Student: The target is a GAF domain-containing protein from Sphingomonas, possibly just one domain of it: MPDPMMVADEPARQDAVDRLDFRSKRWNDRLQGVVERAAELARTPIGAISIIDRARQWMIAKCGDVDGDVPRALSFCALAIHRPGEALVVPDALRDPRFANNPLVAKTPPIRFYVGIPLVDRGGYPLGALCVIDHEARDSLPDLYDLAALAREAERIFVQPN

The starting nanobody, numbered sequentially along its chain, is: QVQLQESGGGLVQAGGSLRLSCAASGRISSDYLVGWFRQAPGKEREFVATVLWSGGSAVYADFVKGRFTLSRDNAKNMVYLQMNSLKPEDTAVYYCGAEELKGGFINFLRPAYWGQGTQVTVSS

Predicted structure:
Amino acid sequence: MPDPMMVADEPARQDAVDRLDFRSKRWNDRLQGVVERAAELARTPIGAISIIDRARQWMIAKCGDVDGDVPRALSFCALAIHRPGEALVVPDALRDPRFANNPLVAKTPPIRFYVGIPLVDRGGYPLGALCVIDHEARDSLPDLYDLAALAREAERIFVQPN
Amino acid sequence: QVQLQESGGGLVQAGGSLRLSCAASGRISSDYLVGWFRQAPGKEREFVATVLWSGGSAVYADFVKGRFTLSRDNAKNMVYLQMNSLKPEDTAVYYCGAEELKGGFINFLRPAYWGQGTQVTVSS
């Protein structure tokens, strides 16, 4: 079971997050467009872009009602970043042993459906994820290929000067 | 553990139709993504259409929306691709692919299991 606090090369990953300097950037309007398109594409009430910074998840862009600034130990995105070439798919968080006892699944509004596409820097280090979230479980997936295209768009925005 | 075999390819004129079949042997569970990919000469293999084995709507690449329909018969372990209004640009080797959702993760771009492919050639 992957440790959400430790990816394979966490020091290098954190260095990449530090170089992004996301708290000082002003790209939010562009990233807001990405998350809105992701939610629309997936027909979910929530779309978001997260950064996993040390022990916390920060949602630097989001649409919909979600508590995006949470401890890394509770973060779905913190698990997603373990496999930067893949999507994390949680069709029903209550039926997933990694999340069934997670407070975010039990609260109001709950997280029940999650899909996350890791966002990487130019060196391939995962910074966080583009994700779509629903308060209800689902038995079908959104278009993962279009979501990945949106994830690449967010990555291009990350490297642009403000 | 999962083996896939395509059939139904051939030569067809533009505007025509073909139906591809993919027979899966072995056990495909509800946690599999299955579907079709294609590779034209000199190009990388690209996604065409996929669906979760458990159900739900199929997802299609933009270049085939409205022309291709993916269906499955879980009782027979079959996946089908109905290809209508074919264009010369659709000429490629078509592959059936399957990928298990492992620990919640899915490599949707590079499935672990592939068939040998079936050639589709669309003449103008």

Tutor: The structures are computed, and each substitution's effect is inferred from a predicted complex rather than measured.

Student: What does G55I+S57E+P111L do?

Tutor: Predicted affinity increases. In the binder's CDR2, Ile55 only grazes target Asp139, as the glycine did, while Glu57 brushes target Ser140, where the serine had no lasting contact. In CDR3, Leu111 comes lightly against target Tyr145, which the proline did not. Binder framework residues also gain contacts, Phe37 with Tyr145 and Phe47 with target Asp143. Better enclosure of the tyrosine ring may explain the gain, though no single substitution can take the credit. This becomes the working design.

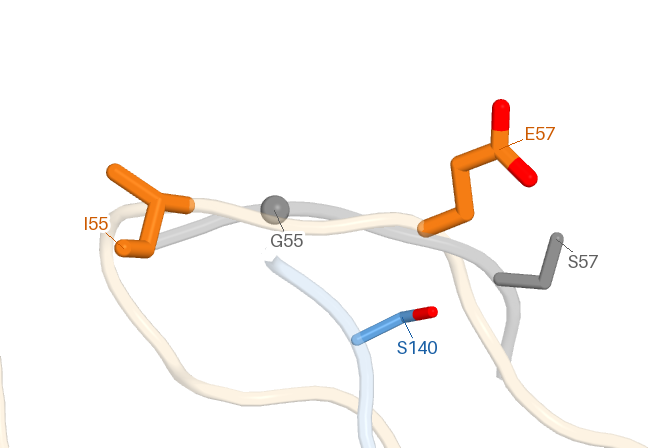
G55I and S57E near target Ser140, with old side chains in gray, new ones in orange and target residues in blue. Dashes in these pictures mark polar contacts in a single prediction; only those that persist from model to model count as bonds in the text.

Student: How about K102R in CDR3?

Tutor: It is predicted to strengthen binding. The binder's lysine had no persistent partner, and the arginine just reaches target Arg83. Both are positive, but the flat guanidinium groups of arginines can stack, which might help here. So faint a contact leaves the reason uncertain. Arg102 joins the working design.

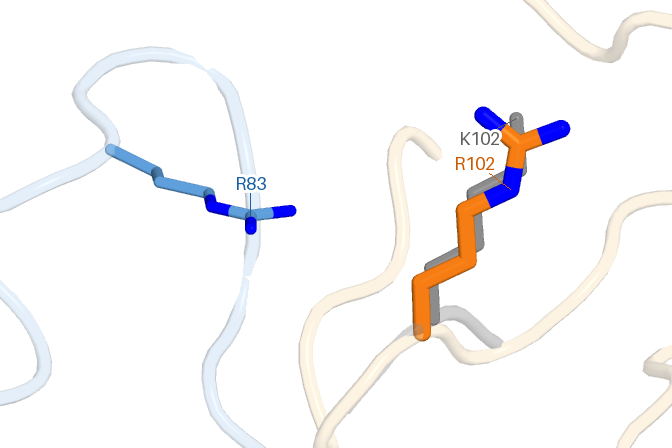
K102R beside target Arg83.

Student: And E57R+F105Y+N107M?

Tutor: That is predicted to destabilize the complex severely, with no reliable binding arrangement emerging, so we can only reason from the old contacts. Binder Phe105 nestles among target Leu79, Ala80, Arg83 and Leu88, where tyrosine's hydroxyl might find neither room nor a partner. Binder Asn107 rests against target Glu86, and methionine is longer and less polar. Arg57 reverses a charge near target Asp139 and Ser140. Any of these could be responsible, and none is kept.

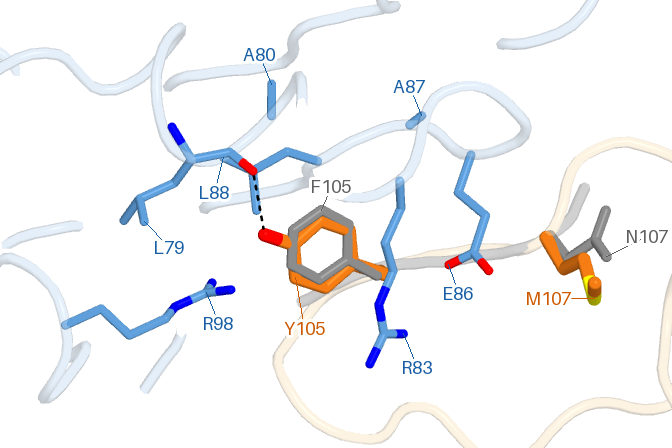
F105Y and N107M with target Leu79, Ala80, Arg83, Glu86 and Leu88.

Student: What happens with G103Y+F105L+L109K?

Tutor: Predicted affinity decreases sharply, and the binder's placement is too uncertain to read. In the working design, binder Gly103 hydrogen-bonds through its backbone to target Arg98, and binder Leu109 lies against target Tyr145. This variant adds a bulky ring at 103, removes the ring at 105 and puts a charge into a hydrophobic contact at 109. Each is a plausible cost, and all are dropped.

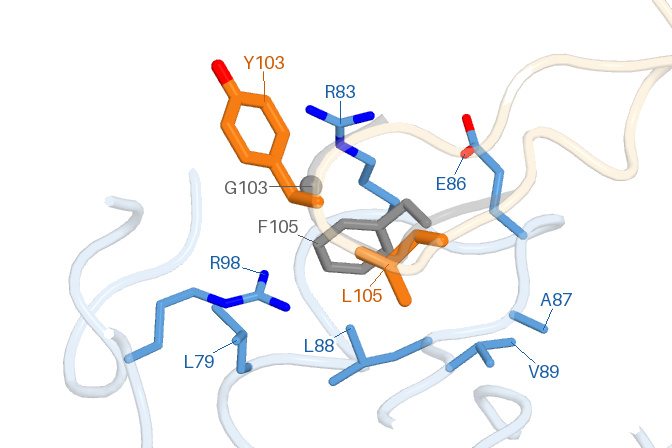
F105L and G103Y, laid onto the earlier design's pose, near target Leu79, Arg83, Leu88 and Arg98.

Student: What about I55L+F105G+F108Y?

Tutor: The combination is predicted to weaken binding greatly. Without a side chain, binder Gly105 only skims target Arg83, Glu86 and Ala87. Binder Phe108 sat among target Ala87, Leu144, Tyr145 and Ala148, with a backbone hydrogen bond to Tyr145. Tyr108 loses Leu144 and Tyr145, picks up Gly85, Glu86 and Ile117, and hydrogen-bonds to target Arg152. Binder Leu109 also leaves Tyr145.

There are gains: Leu55 meets target Pro91 and Asp139 through Leu141, binder Arg102 makes a backbone hydrogen bond to Arg83, and binder Ile106 meets target Val89. They apparently cannot make up for the disturbed hydrophobic anchors, and the working design stands.

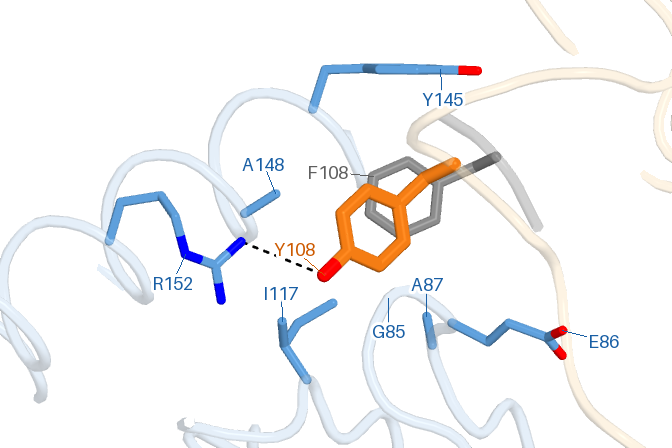
F108Y with target Ala87, Ile117, Tyr145, Ala148 and Arg152.

Student: How does G103D+R110K fare?

Tutor: Predicted affinity decreases. Binder Asp103 keeps the backbone hydrogen bond to target Arg98, and neither arginine nor lysine at 110 holds a contact with the target. The contacts don't explain the loss, and the pair is set aside.

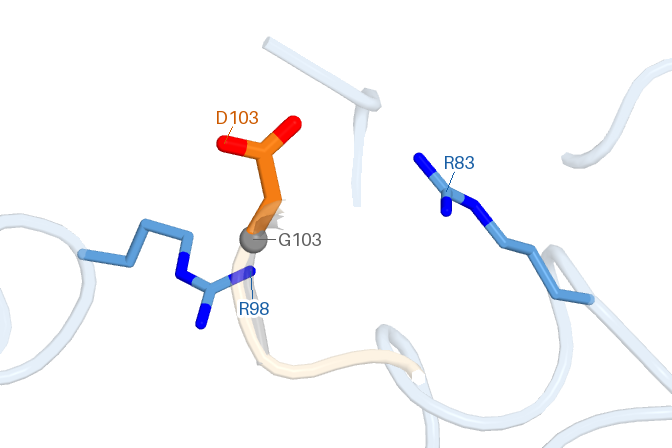
G103D near target Arg83 and Arg98.

Student: And G56K+E57K+F108N?

Tutor: This is predicted to destabilize the complex badly, and no dependable pose is found. Binder Gly56 and Glu57 lay at the fringe of the site by target Asp139, so lysines there might seem attractive. But Asn108 puts a small polar group where a ring filled the hydrophobic patch around target Leu144, Tyr145 and Ala148. That is the likeliest cause, although the lysines could contribute. Nothing carries forward.

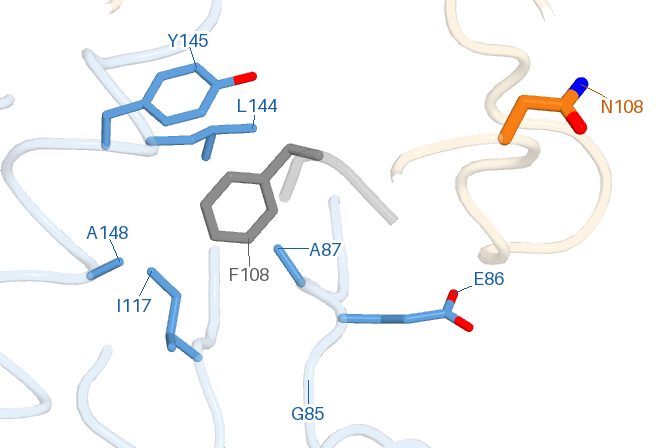
F108N, laid onto the earlier design's pose, with target Ala87, Leu144, Tyr145 and Ala148.

Student: What does G103D do alone?

Tutor: It is predicted to weaken binding. Binder Asp103 retains the backbone bond to target Arg98 and even adds a salt bridge to target Arg83. Exposed salt bridges often yield little, because both charges must shed water, and the loop may miss glycine's flexibility in this background. The working design keeps Gly103 at this step.

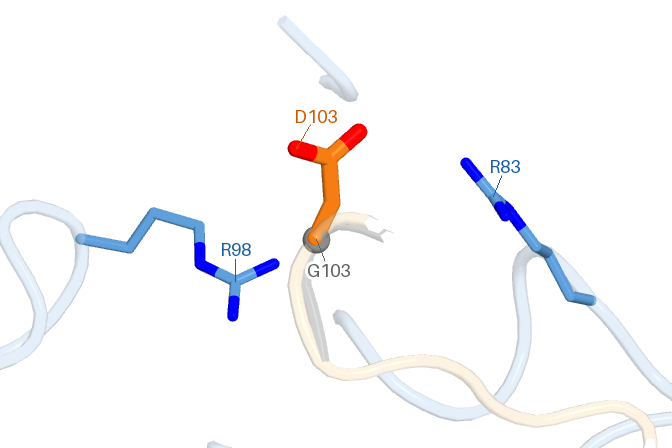
G103D with target Arg83 and Arg98.

Student: And as E57D+G103D?

Tutor: Predicted affinity decreases relative to the working design. The shorter binder Asp57 brushes target Asp139 and Ser140 just as glutamate did, and Asp103 holds its backbone bond to Arg98 without the salt bridge. G103D alone already brings a loss, so Asp57 need not be to blame. Neither is adopted.

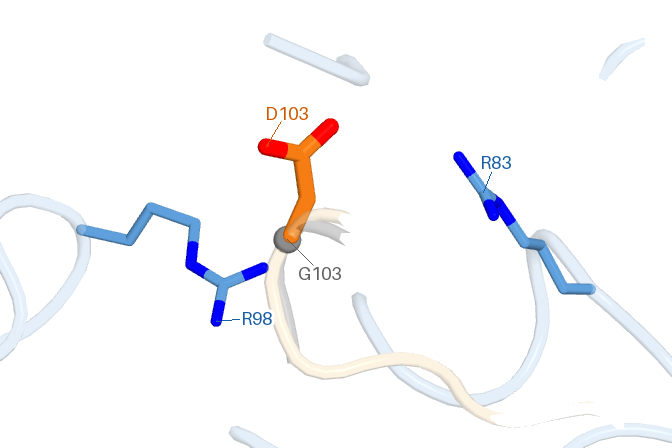
G103D beside target Arg83 and Arg98.

Student: What about I55G+G103D?

Tutor: This pair is predicted to stabilize the complex. Binder position 55 returns to glycine, still just grazing target Asp139, and Asp103 still bonds to Arg98 through its backbone. Since G103D alone is unfavorable, restoring Gly55 makes the difference. Perhaps glycine lets CDR2 turn more comfortably, though the contacts don't show why. We can't tell whether Asp103 helps alongside it, but both enter the working design.

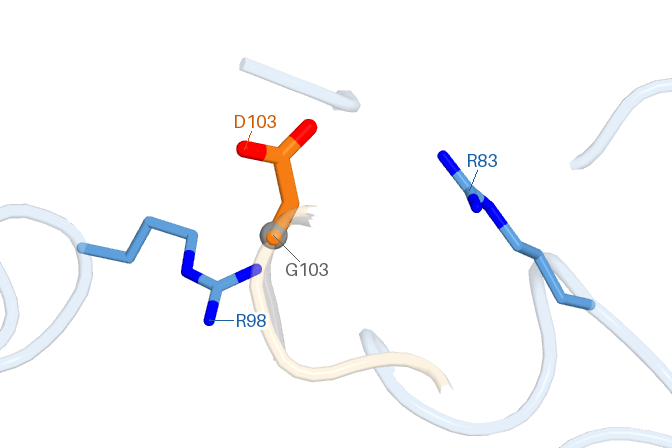
G103D next to target Arg83 and Arg98.

Student: What comes of R102Y+N107R?

Tutor: There is a large decrease in predicted affinity. Binder Tyr102 touches target Arg83 as lightly as the arginine did. Arg107 lies against target Glu86, as asparagine did, but forms no salt bridge despite the opposite charges. A long side chain may fit poorly there, though Tyr102 could share the blame. Both are discarded.

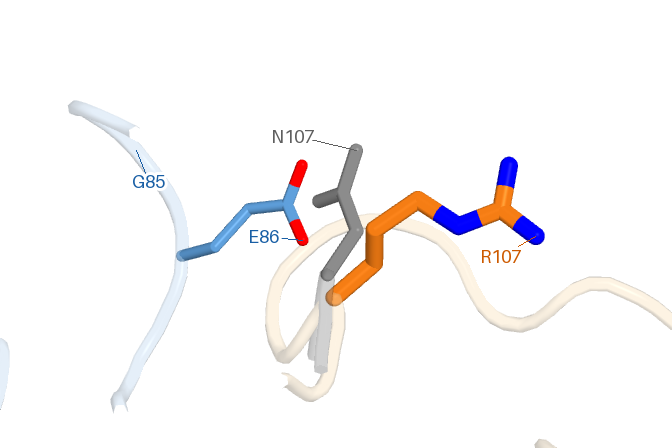
N107R with target Gly85 and Glu86.

Student: And N107Q by itself?

Tutor: It is predicted to weaken binding substantially, although glutamine is only one methylene longer. The binder residue still meets target Glu86, and binder Asp103 gains a salt bridge to Arg83, so the contacts offer no clear cause. Position 107 lies between Ile106 and Phe108, both of which hydrogen-bond to the target through the backbone. Asparagine's compact amide may support that loop shape, which would also fit the methionine and arginine results. Asn107 stays.

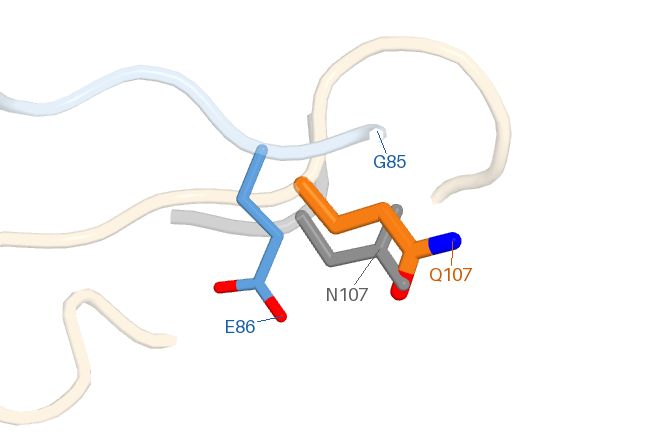
N107Q with target Gly85 and Glu86.

Student: What does F105L do alone?

Tutor: Predicted affinity decreases steeply. Binder Leu105 still contacts target Arg83, Glu86 and Leu88, but no longer reaches the helix residues Leu79 and Ala80. Binder Leu109 also shifts from target Tyr145 to Gly85. Being hydrophobic is apparently not enough, and this pocket seems to need the reach and flat shape of the ring. Phe105 remains.

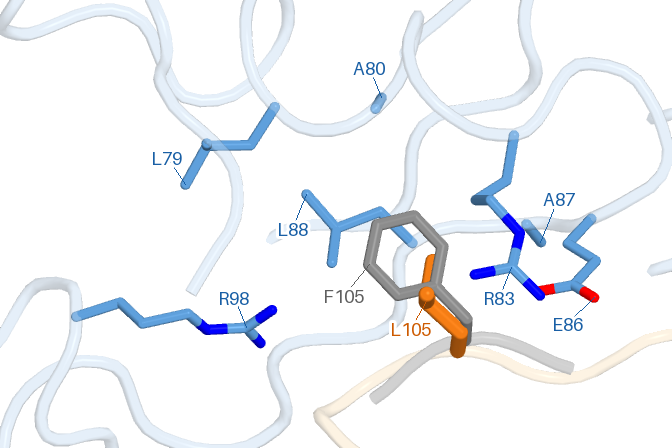
F105L with target Leu79, Ala80, Arg83, Glu86 and Leu88.

Student: How about D31N+E99D+L101I?

Tutor: Together they are predicted to strengthen binding. Binder position 31 in CDR1 and position 99 in CDR3 have no sustained target contact before or after. Ile101 sits against target Val89, as leucine did. Its branched side chain might steady an extended backbone, and Asn31 removes a negative charge from a binder facing a partly acidic site, but the contacts single out no cause. All three join the working design.

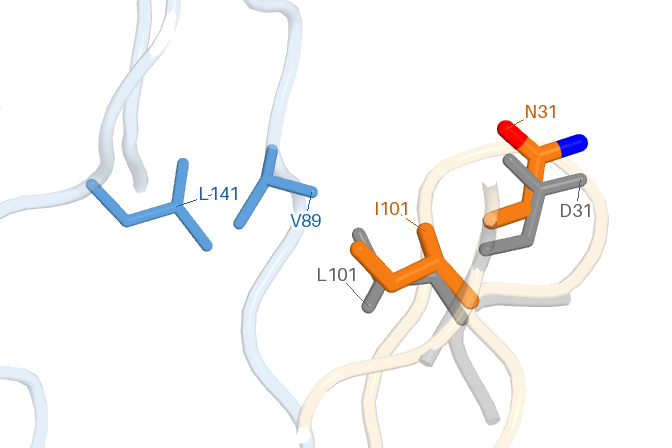
L101I and D31N, with target Val89 and Leu141.

Student: And G56V+F105T?

Tutor: That is predicted to destabilize the complex markedly. Binder Thr105 hydrogen-bonds to target Glu86 and contacts Arg83, Ala87 and Leu88, but gives up Leu79 and Ala80, as leucine did. Binder Val56 still grazes target Asp139 and loses glycine's light touch on Ser140. The underfilled pocket is probably the main cost, though valine may also strain CDR2. Neither is kept.

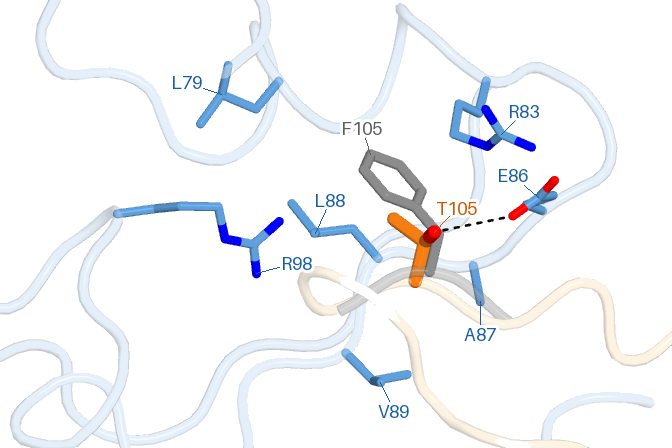
F105T with target Leu79, Arg83, Glu86, Ala87 and Leu88.

Student: Which design comes out best overall?

Tutor: The one combining D31N+S57E+E99D+L101I+K102R+G103D+P111L. Its predicted affinity is far higher than at the start, and its interface is modelled with confidence: QVQLQESGGGLVQAGGSLRLSCAASGRISSNYLVGWFRQAPGKEREFVATVLWSGGEAVYADFVKGRFTLSRDNAKNMVYLQMNSLKPEDTAVYYCGADEIRDGFINFLRLAYWGQGTQVTVSS

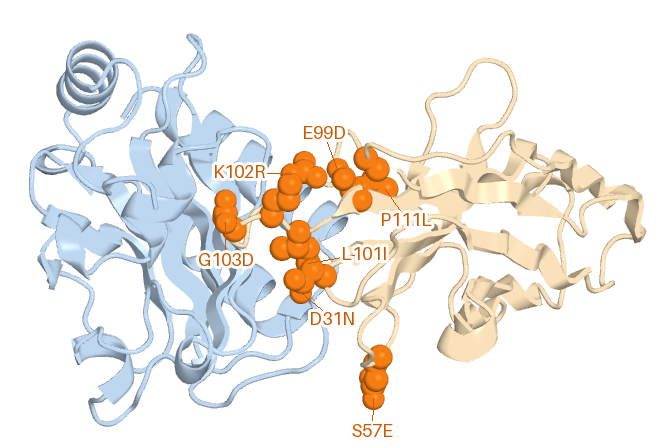
The whole final complex, with the target in pale blue, the binder in pale orange and side chains that differ from the start as orange spheres.

Student: So what does this target want from a binder?

Tutor: The predictions favor a CDR3 that pairs with the edge of a target strand, with backbone hydrogen bonds from binder Gly104 to target Val89 and from binder Ile106 to target Ala87. Phenylalanines anchor that stretch. Phe105 fills the pocket of target Leu79, Ala80, Arg83, Glu86 and Leu88, while Phe108 occupies the patch of Ala87, Ile117, Leu144, Tyr145 and Ala148. Between them, binder position 107 favors compact asparagine against target Glu86.

Around this core, the modelled interface uses hydrophobic binder side chains: Phe37, Phe47 and Leu109 around target Tyr145, Ile101 on Val89, and Leu52 and Val59 along the loop from Ser140 to Asp143. The predictions also favor arginine over lysine at binder position 102, and glycine over isoleucine at 55, at least alongside Asp103.

They argue against shrinking Phe105 or lengthening Asn107, and probably against making either ring more polar. An added salt bridge or hydrogen bond does not by itself raise predicted affinity here. The gains come from changes around the edges that leave the core intact.